The target is cytolethal distending toxin protein C from Glaesserella.

Target sequence: MLKRFTLLMTLGVCQFSLAETPPMPPAPTPTPSTYPDVVEIKPPVISLRSLNTGEPVSNRSYDRNDPREVQWRLVDVIVKNRRFVQFKVFDKEDRCLVGDGGTLPCGQTDTLFRLVPTDTGAFILTDPNTGKCLTSENYGSYGFQNCLRTSSAEPSNIPLKHLWIIAPPFGPSRLL

Starting binder sequence: GKTPEEKAKEELDKIGDYFDDNVLKKKLRHKYMKKYKKIIHGFQKGMSPKKVLKKAKKLLKELKEEAEQ

All structures and binding outcomes here are predictions from a modeled interface, not measurements.

## Step 1

The binder receives Asp13→Phe + His41→Glu. Asp13, in helix 1, grazes target Arg60 and Ser61, while His41, in helix 2, rests against target Tyr139. Predicted binding is reduced, and the start remains the parent sequence. Phe13 meets target Tyr62, but Glu41 has no steady partner and the binder shifts. Losing the Tyr139 contact may contribute.

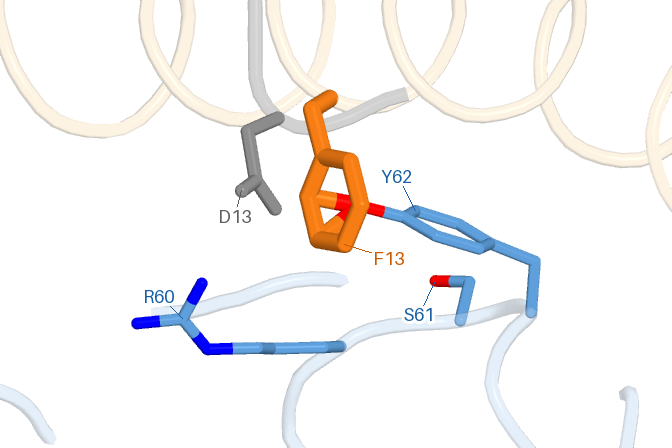
Asp13→Phe (old side chain gray, new orange) beside target Arg60, Ser61 and Tyr62 (blue). Throughout, dashed lines are the polar contacts of just the one model drawn; the text goes by what most predictions agree on, which may be fewer bonds.

## Step 2

Lys34→His changes a helix 2 residue that only brushes target Glu137 and Ser141. The calculation favors it, and it joins the parent sequence. His34 lies against target Tyr139 and Ser141, suggesting that a compact ring fits here better than a long, flexible chain.

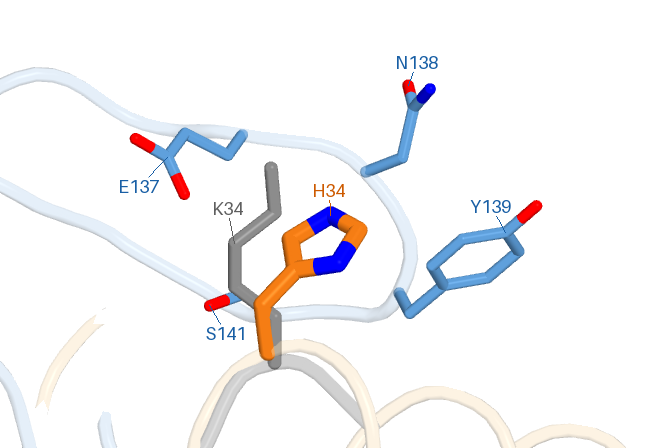
Lys34→His near target Glu137, Tyr139 and Ser141.

## Step 3

Lys37→Ile + Lys38→Phe replaces neighbors in helix 2. Lys37 hydrogen-bonds to target Ser58 and touches Ser141; Lys38 leans on target Tyr139. The predicted loss is large, and the pair is dropped. The binder cannot be placed reliably, possibly because isoleucine lacks lysine's reach and hydrogen-bonding tip.

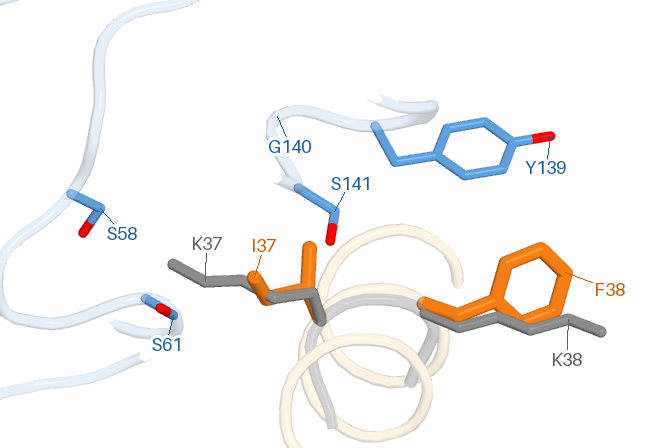
Lys37→Ile + Lys38→Phe with target Ser58, Tyr139 and Ser141.

## Step 4

Val23→Glu alters the binder's loop where it touches target Leu104. Predicted binding is essentially unchanged, so valine stays. Glu23 keeps that contact, probably through its methylene groups. Elsewhere, salt bridges trade off: binder Arg29 gains one to target Asp100, and binder Asp13 loses one to target Arg60.

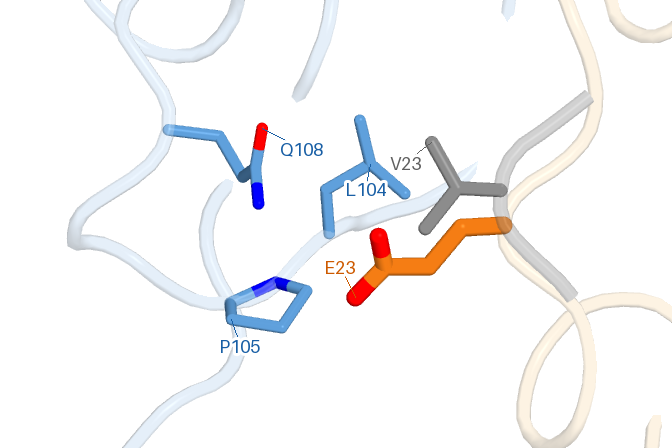
Val23→Glu beside target Leu104 and Pro105.

## Step 5

Phe19→Leu + Asp20→Asn falls in helix 1. Phe19 skims target Arg95 and Thr103, and Asp20 forms salt bridges with target Arg60 and Arg95. The pair is inferior by the score and is discarded. Asn20 hydrogen-bonds to Thr103, but the neutral amide forms neither bridge, and binder Asp13 and Asp17 also lose theirs to Arg60. Weaker charge pairing is the likely cost.

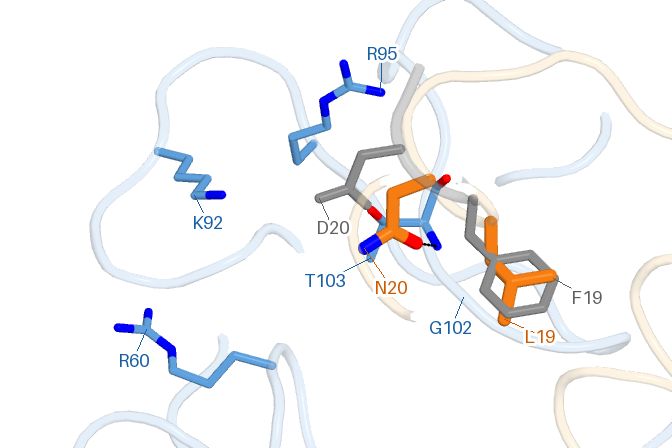
Phe19→Leu + Asp20→Asn near target Arg60, Arg95 and Thr103.

## Step 6

His41→Leu swaps a helix 2 ring that sits against target Tyr139. It is predicted to impair binding severely, and histidine stays. Leu41 still touches Tyr139, while packing is lost between binder Arg29 and target Gly101, and between binder Lys37 and target Ser141. Histidine's flat shape or polarity may matter, though the contacts hardly explain so large an effect.

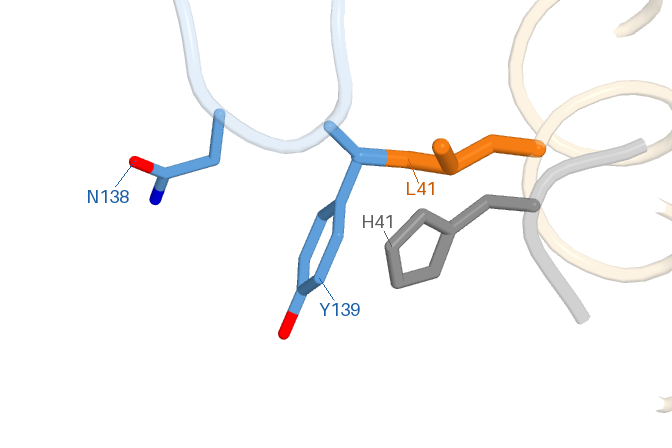
His41→Leu beside target Asn138 and Tyr139.

## Step 7

Asp17→Phe + Met33→Ser involves both helices. Asp17 pairs with target Arg60, and Met33 covers target Gly101. The calculation strongly disfavors the variant, leaving the parent sequence in place. No dependable pose emerges. Phenylalanine cannot form the salt bridge, and serine is probably too short to cover the glycine; either could be responsible.

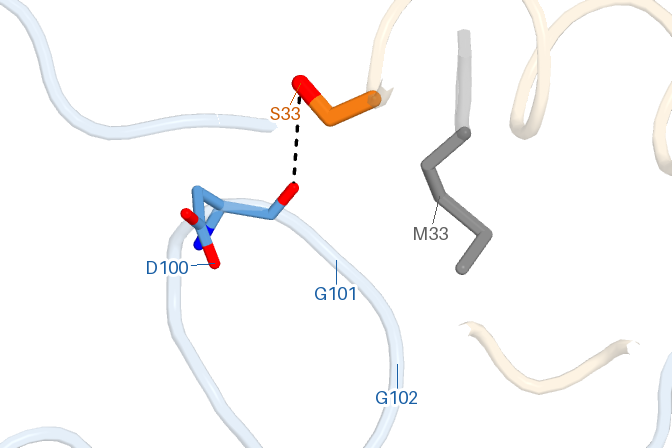
Met33→Ser near target Asp100, Gly101 and Gly102.

## Step 8

Lys26→Tyr + Lys37→Thr exchanges two helix 2 lysines. Lys26 touches target Asp100 and bridges to Asp110, while Lys37 engages target Ser58 and Ser141. Predicted binding is greatly reduced, and neither mutation is kept. The binder's placement becomes uncertain, plausibly because both long, charged side chains help position the helix.

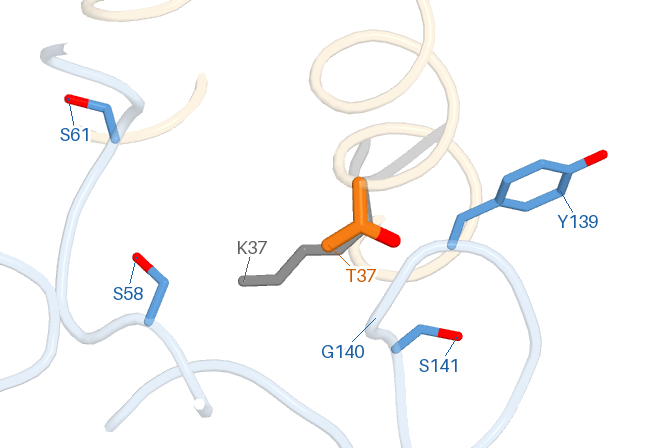
Lys37→Thr with target Ser58, Tyr139 and Ser141.

## Step 9

Next comes Asp17→Asn + Arg29→Tyr. Asp17 bridges to target Arg60; Arg29, in helix 2, lies along target Asp100, Gly101 and Leu104 and hydrogen-bonds to the Gly101 backbone. A large predicted loss rules the pair out. With no trustworthy pose, removal of these two polar links is only a tentative explanation.

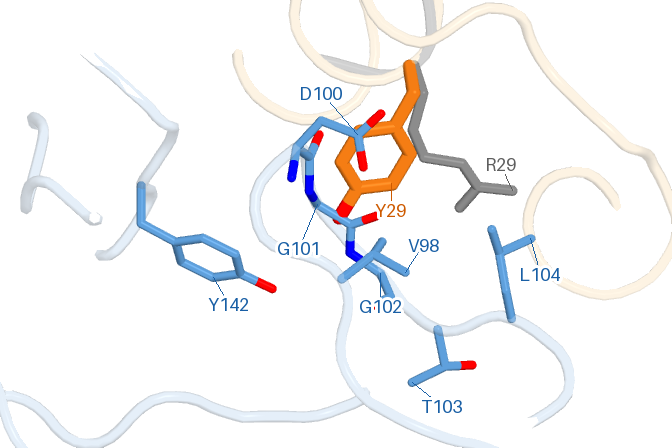
Arg29→Tyr, overlaid on the parent pose, with target Asp100, Gly101 and Leu104.

## Step 10

Lys9→Arg + Lys26→Tyr changes a helix 1 contact with target Tyr62 and a helix 2 contact with target Asp100 and Asp110. The variant is far inferior by the score and is set aside. Arg9 still meets Tyr62. Tyr26 keeps touching Asp100 and hydrogen-bonds to the backbone of target Phe144, which may be poor compensation for the lost Asp110 salt bridge.

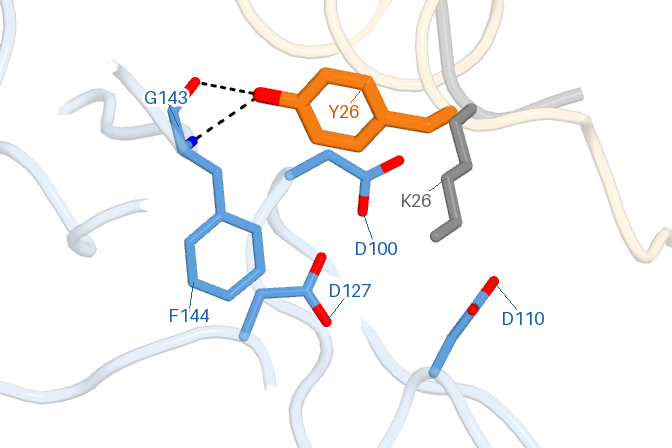
Lys26→Tyr near target Asp100, Asp110 and Phe144.

## Step 11

Asp20→Glu + Lys38→Arg preserves both charges. Asp20 bridges to target Arg60 and Arg95, and Lys38 contacts target Tyr139. The result is a predicted loss, so the parent sequence stands. Glu20 pairs with target Lys92 instead of the arginines, Arg38 stays on Tyr139, and binder Lys37 loses its hydrogen bonds to target Ser58. Either set of lost links could account for the decline.

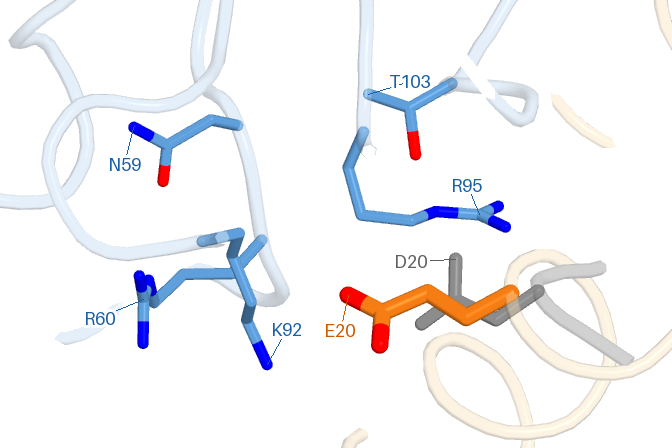
Asp20→Glu among target Arg60, Lys92 and Arg95.

## Step 12

The mutations are Asp17→Trp + His30→Asn. Asp17 pairs with target Arg60; His30, in helix 2, sits on target Asp100, shares a backbone hydrogen bond with it, and also bonds to target Glu137. Predicted binding falls sharply, and both are dropped. No reliable pose remains. Tryptophan removes the charge and asparagine may fall short of Glu137, but their effects cannot be separated.

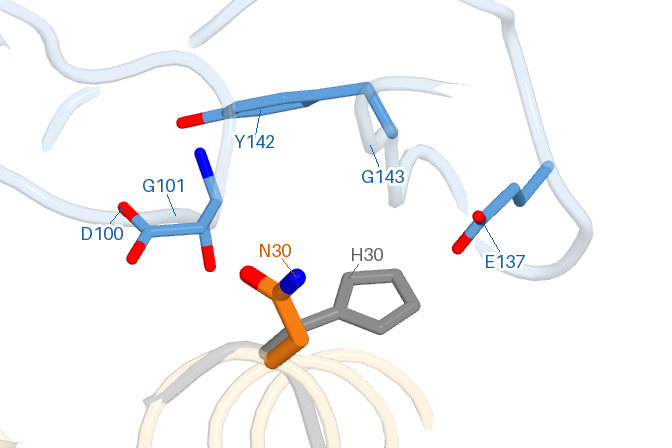
His30→Asn, overlaid on the parent pose, with target Asp100 and Glu137.

## Step 13

Val23→Asp + Lys38→Ile changes the loop residue on target Leu104 and a helix 2 residue on target Tyr139. Predicted binding is improved, and both enter the parent sequence. Asp23 touches target Leu104 and Pro105 and forms a salt bridge with Arg95, while Ile38 retains Tyr139. Binder Lys9 also trades target Tyr62 for a bridge to Glu69. The Arg95 pairing, absent with Glu23 in step 4, may help, although neither mutation is tested alone.

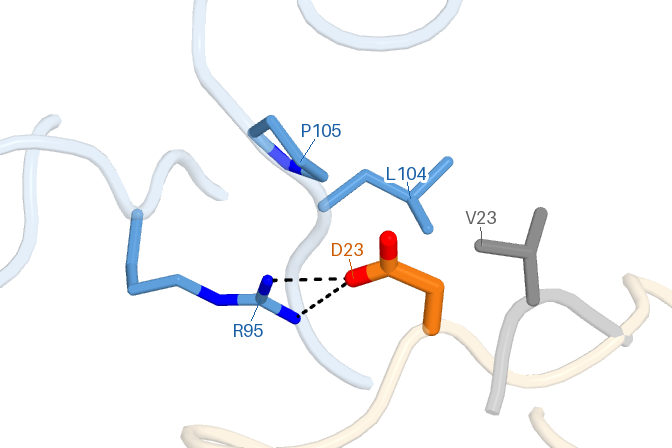
Val23→Asp beside target Arg95, Leu104 and Pro105.

## Step 14

Lys37→Tyr + His41→Ile revisits helix 2. Lys37 hydrogen-bonds to the target's Ser58 backbone and runs along Tyr139, Gly140 and Ser141; His41 also touches Tyr139. The pair is heavily disfavored by the calculation and is not retained. The model finds no convincing placement, consistent with earlier losses in variants that replace either residue.

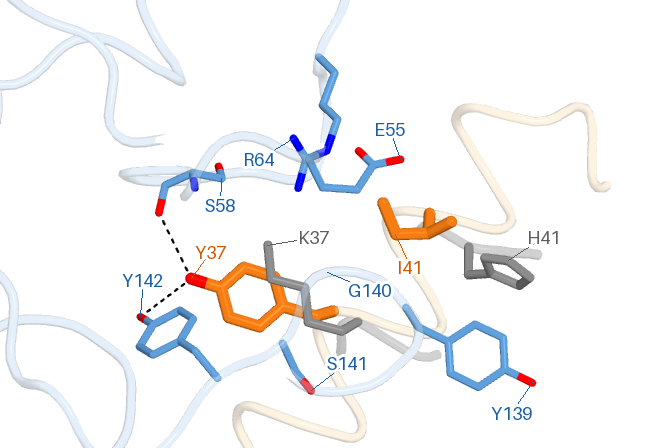
Lys37→Tyr + His41→Ile near target Ser58, Tyr139 and Ser141.

## Step 15

Gly16→Asp adds a side chain where helix 1 lightly touches target Asn59 and Arg60. A large predicted loss follows, so glycine remains. Asp16 contacts Arg60 and hydrogen-bonds to target Ser61, but binder Lys9, Leu12 and Asp13 lose links to target Glu69, Ser61 and Arg60, respectively. The added bulk probably disturbs how the helix sits.

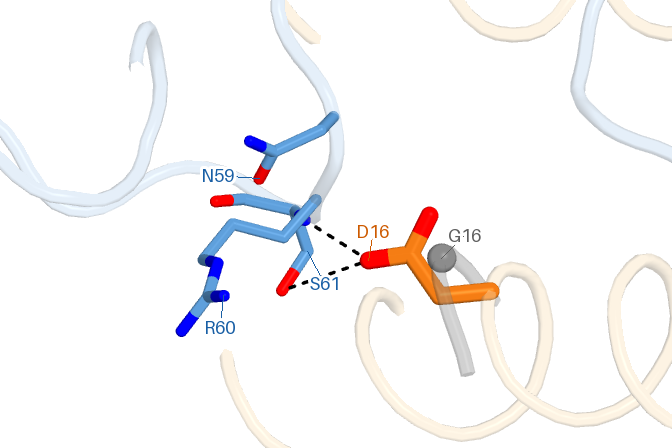
Gly16→Asp beside target Asn59, Arg60 and Ser61.

## Step 16

Asp17→Ser + Ile40→Val shortens a helix 1 partner of target Arg60 and a helix 2 residue resting on target Ser61. The pair is predicted to impair binding greatly and is discarded. Ser17 has no stable contact, Val40 only grazes target Ser61 and Tyr62, and the binder moves. Both the missing salt bridge and looser packing may contribute.

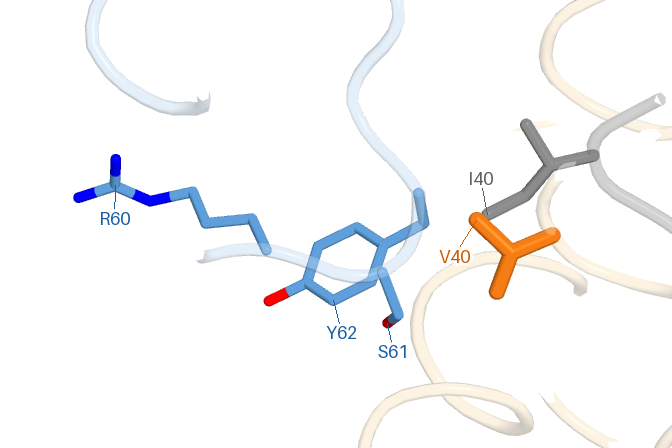
Ile40→Val near target Ser61 and Tyr62.

## Step 17

Phe19→Tyr + Asp20→Glu alters adjacent helix 1 residues. Phe19 lies on target Gly102, its backbone bonding to Arg95 and Thr103. Asp20 bridges to target Arg60 and hydrogen-bonds to Arg95 and Thr103. The outcome is a predicted gain, giving a new parent sequence. Tyr19 stays on Gly102, while Glu20 keeps the Arg60 bridge, hydrogen-bonds to target Asn59 and touches Val89 and Lys92. Unlike in step 11, glutamate extends its reach without giving up Arg60. That may explain the contrast, though the parent sequence and accompanying mutation also differ.

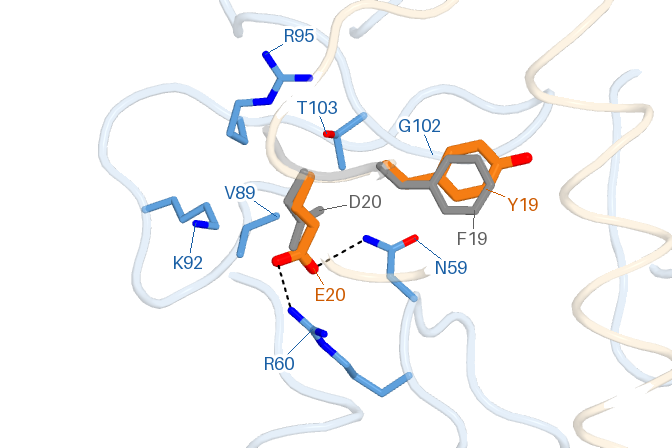
Phe19→Tyr + Asp20→Glu with target Asn59, Arg60, Val89, Lys92 and Gly102.

## Step 18

Asn22→Tyr + Lys26→Glu changes a loop residue whose backbone bonds to target Arg95 and a lysine now paired with target Asp100. Predicted binding is much reduced, and the parent sequence stands. Tyr22 makes no lasting contact, and Glu26 puts a negative charge beside Asp100, likely turning attraction into repulsion.

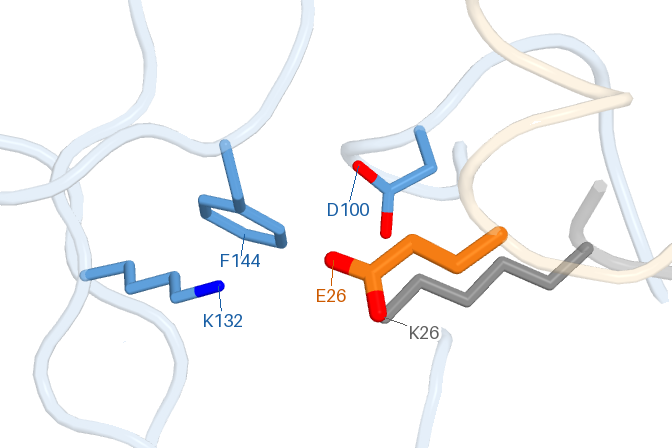
Lys26→Glu near target Asp100, Lys132 and Phe144.

## What the predictions favor

The best design comes from step 17 and is far superior to the start by the score. It carries Phe19→Tyr + Asp20→Glu + Val23→Asp + Lys34→His + Lys38→Ile.

Final binder sequence: GKTPEEKAKEELDKIGDYYEDNDLKKKLRHKYMHKYKIIIHGFQKGMSPKKVLKKAKKLLKELKEEAEQ

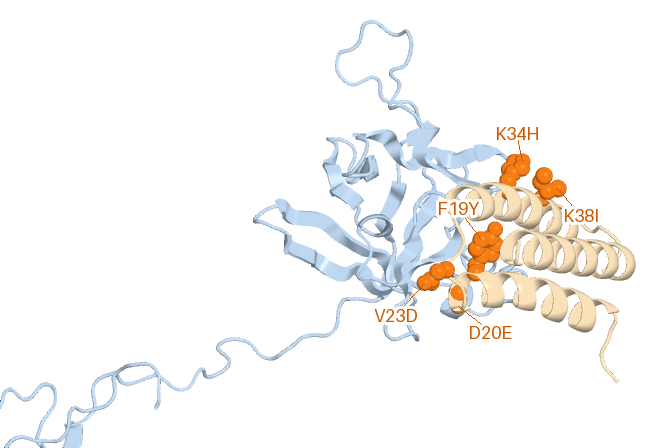
The final complex, with the target pale blue, the binder pale orange and side chains changed from the start as orange spheres.

The predictions favor acids at binder positions 17, 20 and 23, facing target Arg60 and Arg95, and a positive charge at binder position 26, near target Asp100 and Asp110. Around target Asp100 to Gly102, the favored binder keeps an aromatic ring at 19, hydrogen-bonding Arg29 and His30, and nonpolar Met33. Binder Lys37 reaches the target's Ser58 backbone, and binder Ile40 covers target Ser61. Near target Tyr139, the calculation prefers histidine at binder positions 34 and 41 and accepts isoleucine at 38.

Single mutations argue against aspartate in place of binder Gly16 and leucine in place of His41. Paired mutations argue, less specifically, against neutralizing binder positions 17 or 20 and against replacing Lys26 or Lys37. New contacts that come at the expense of these anchors tend to be disfavored.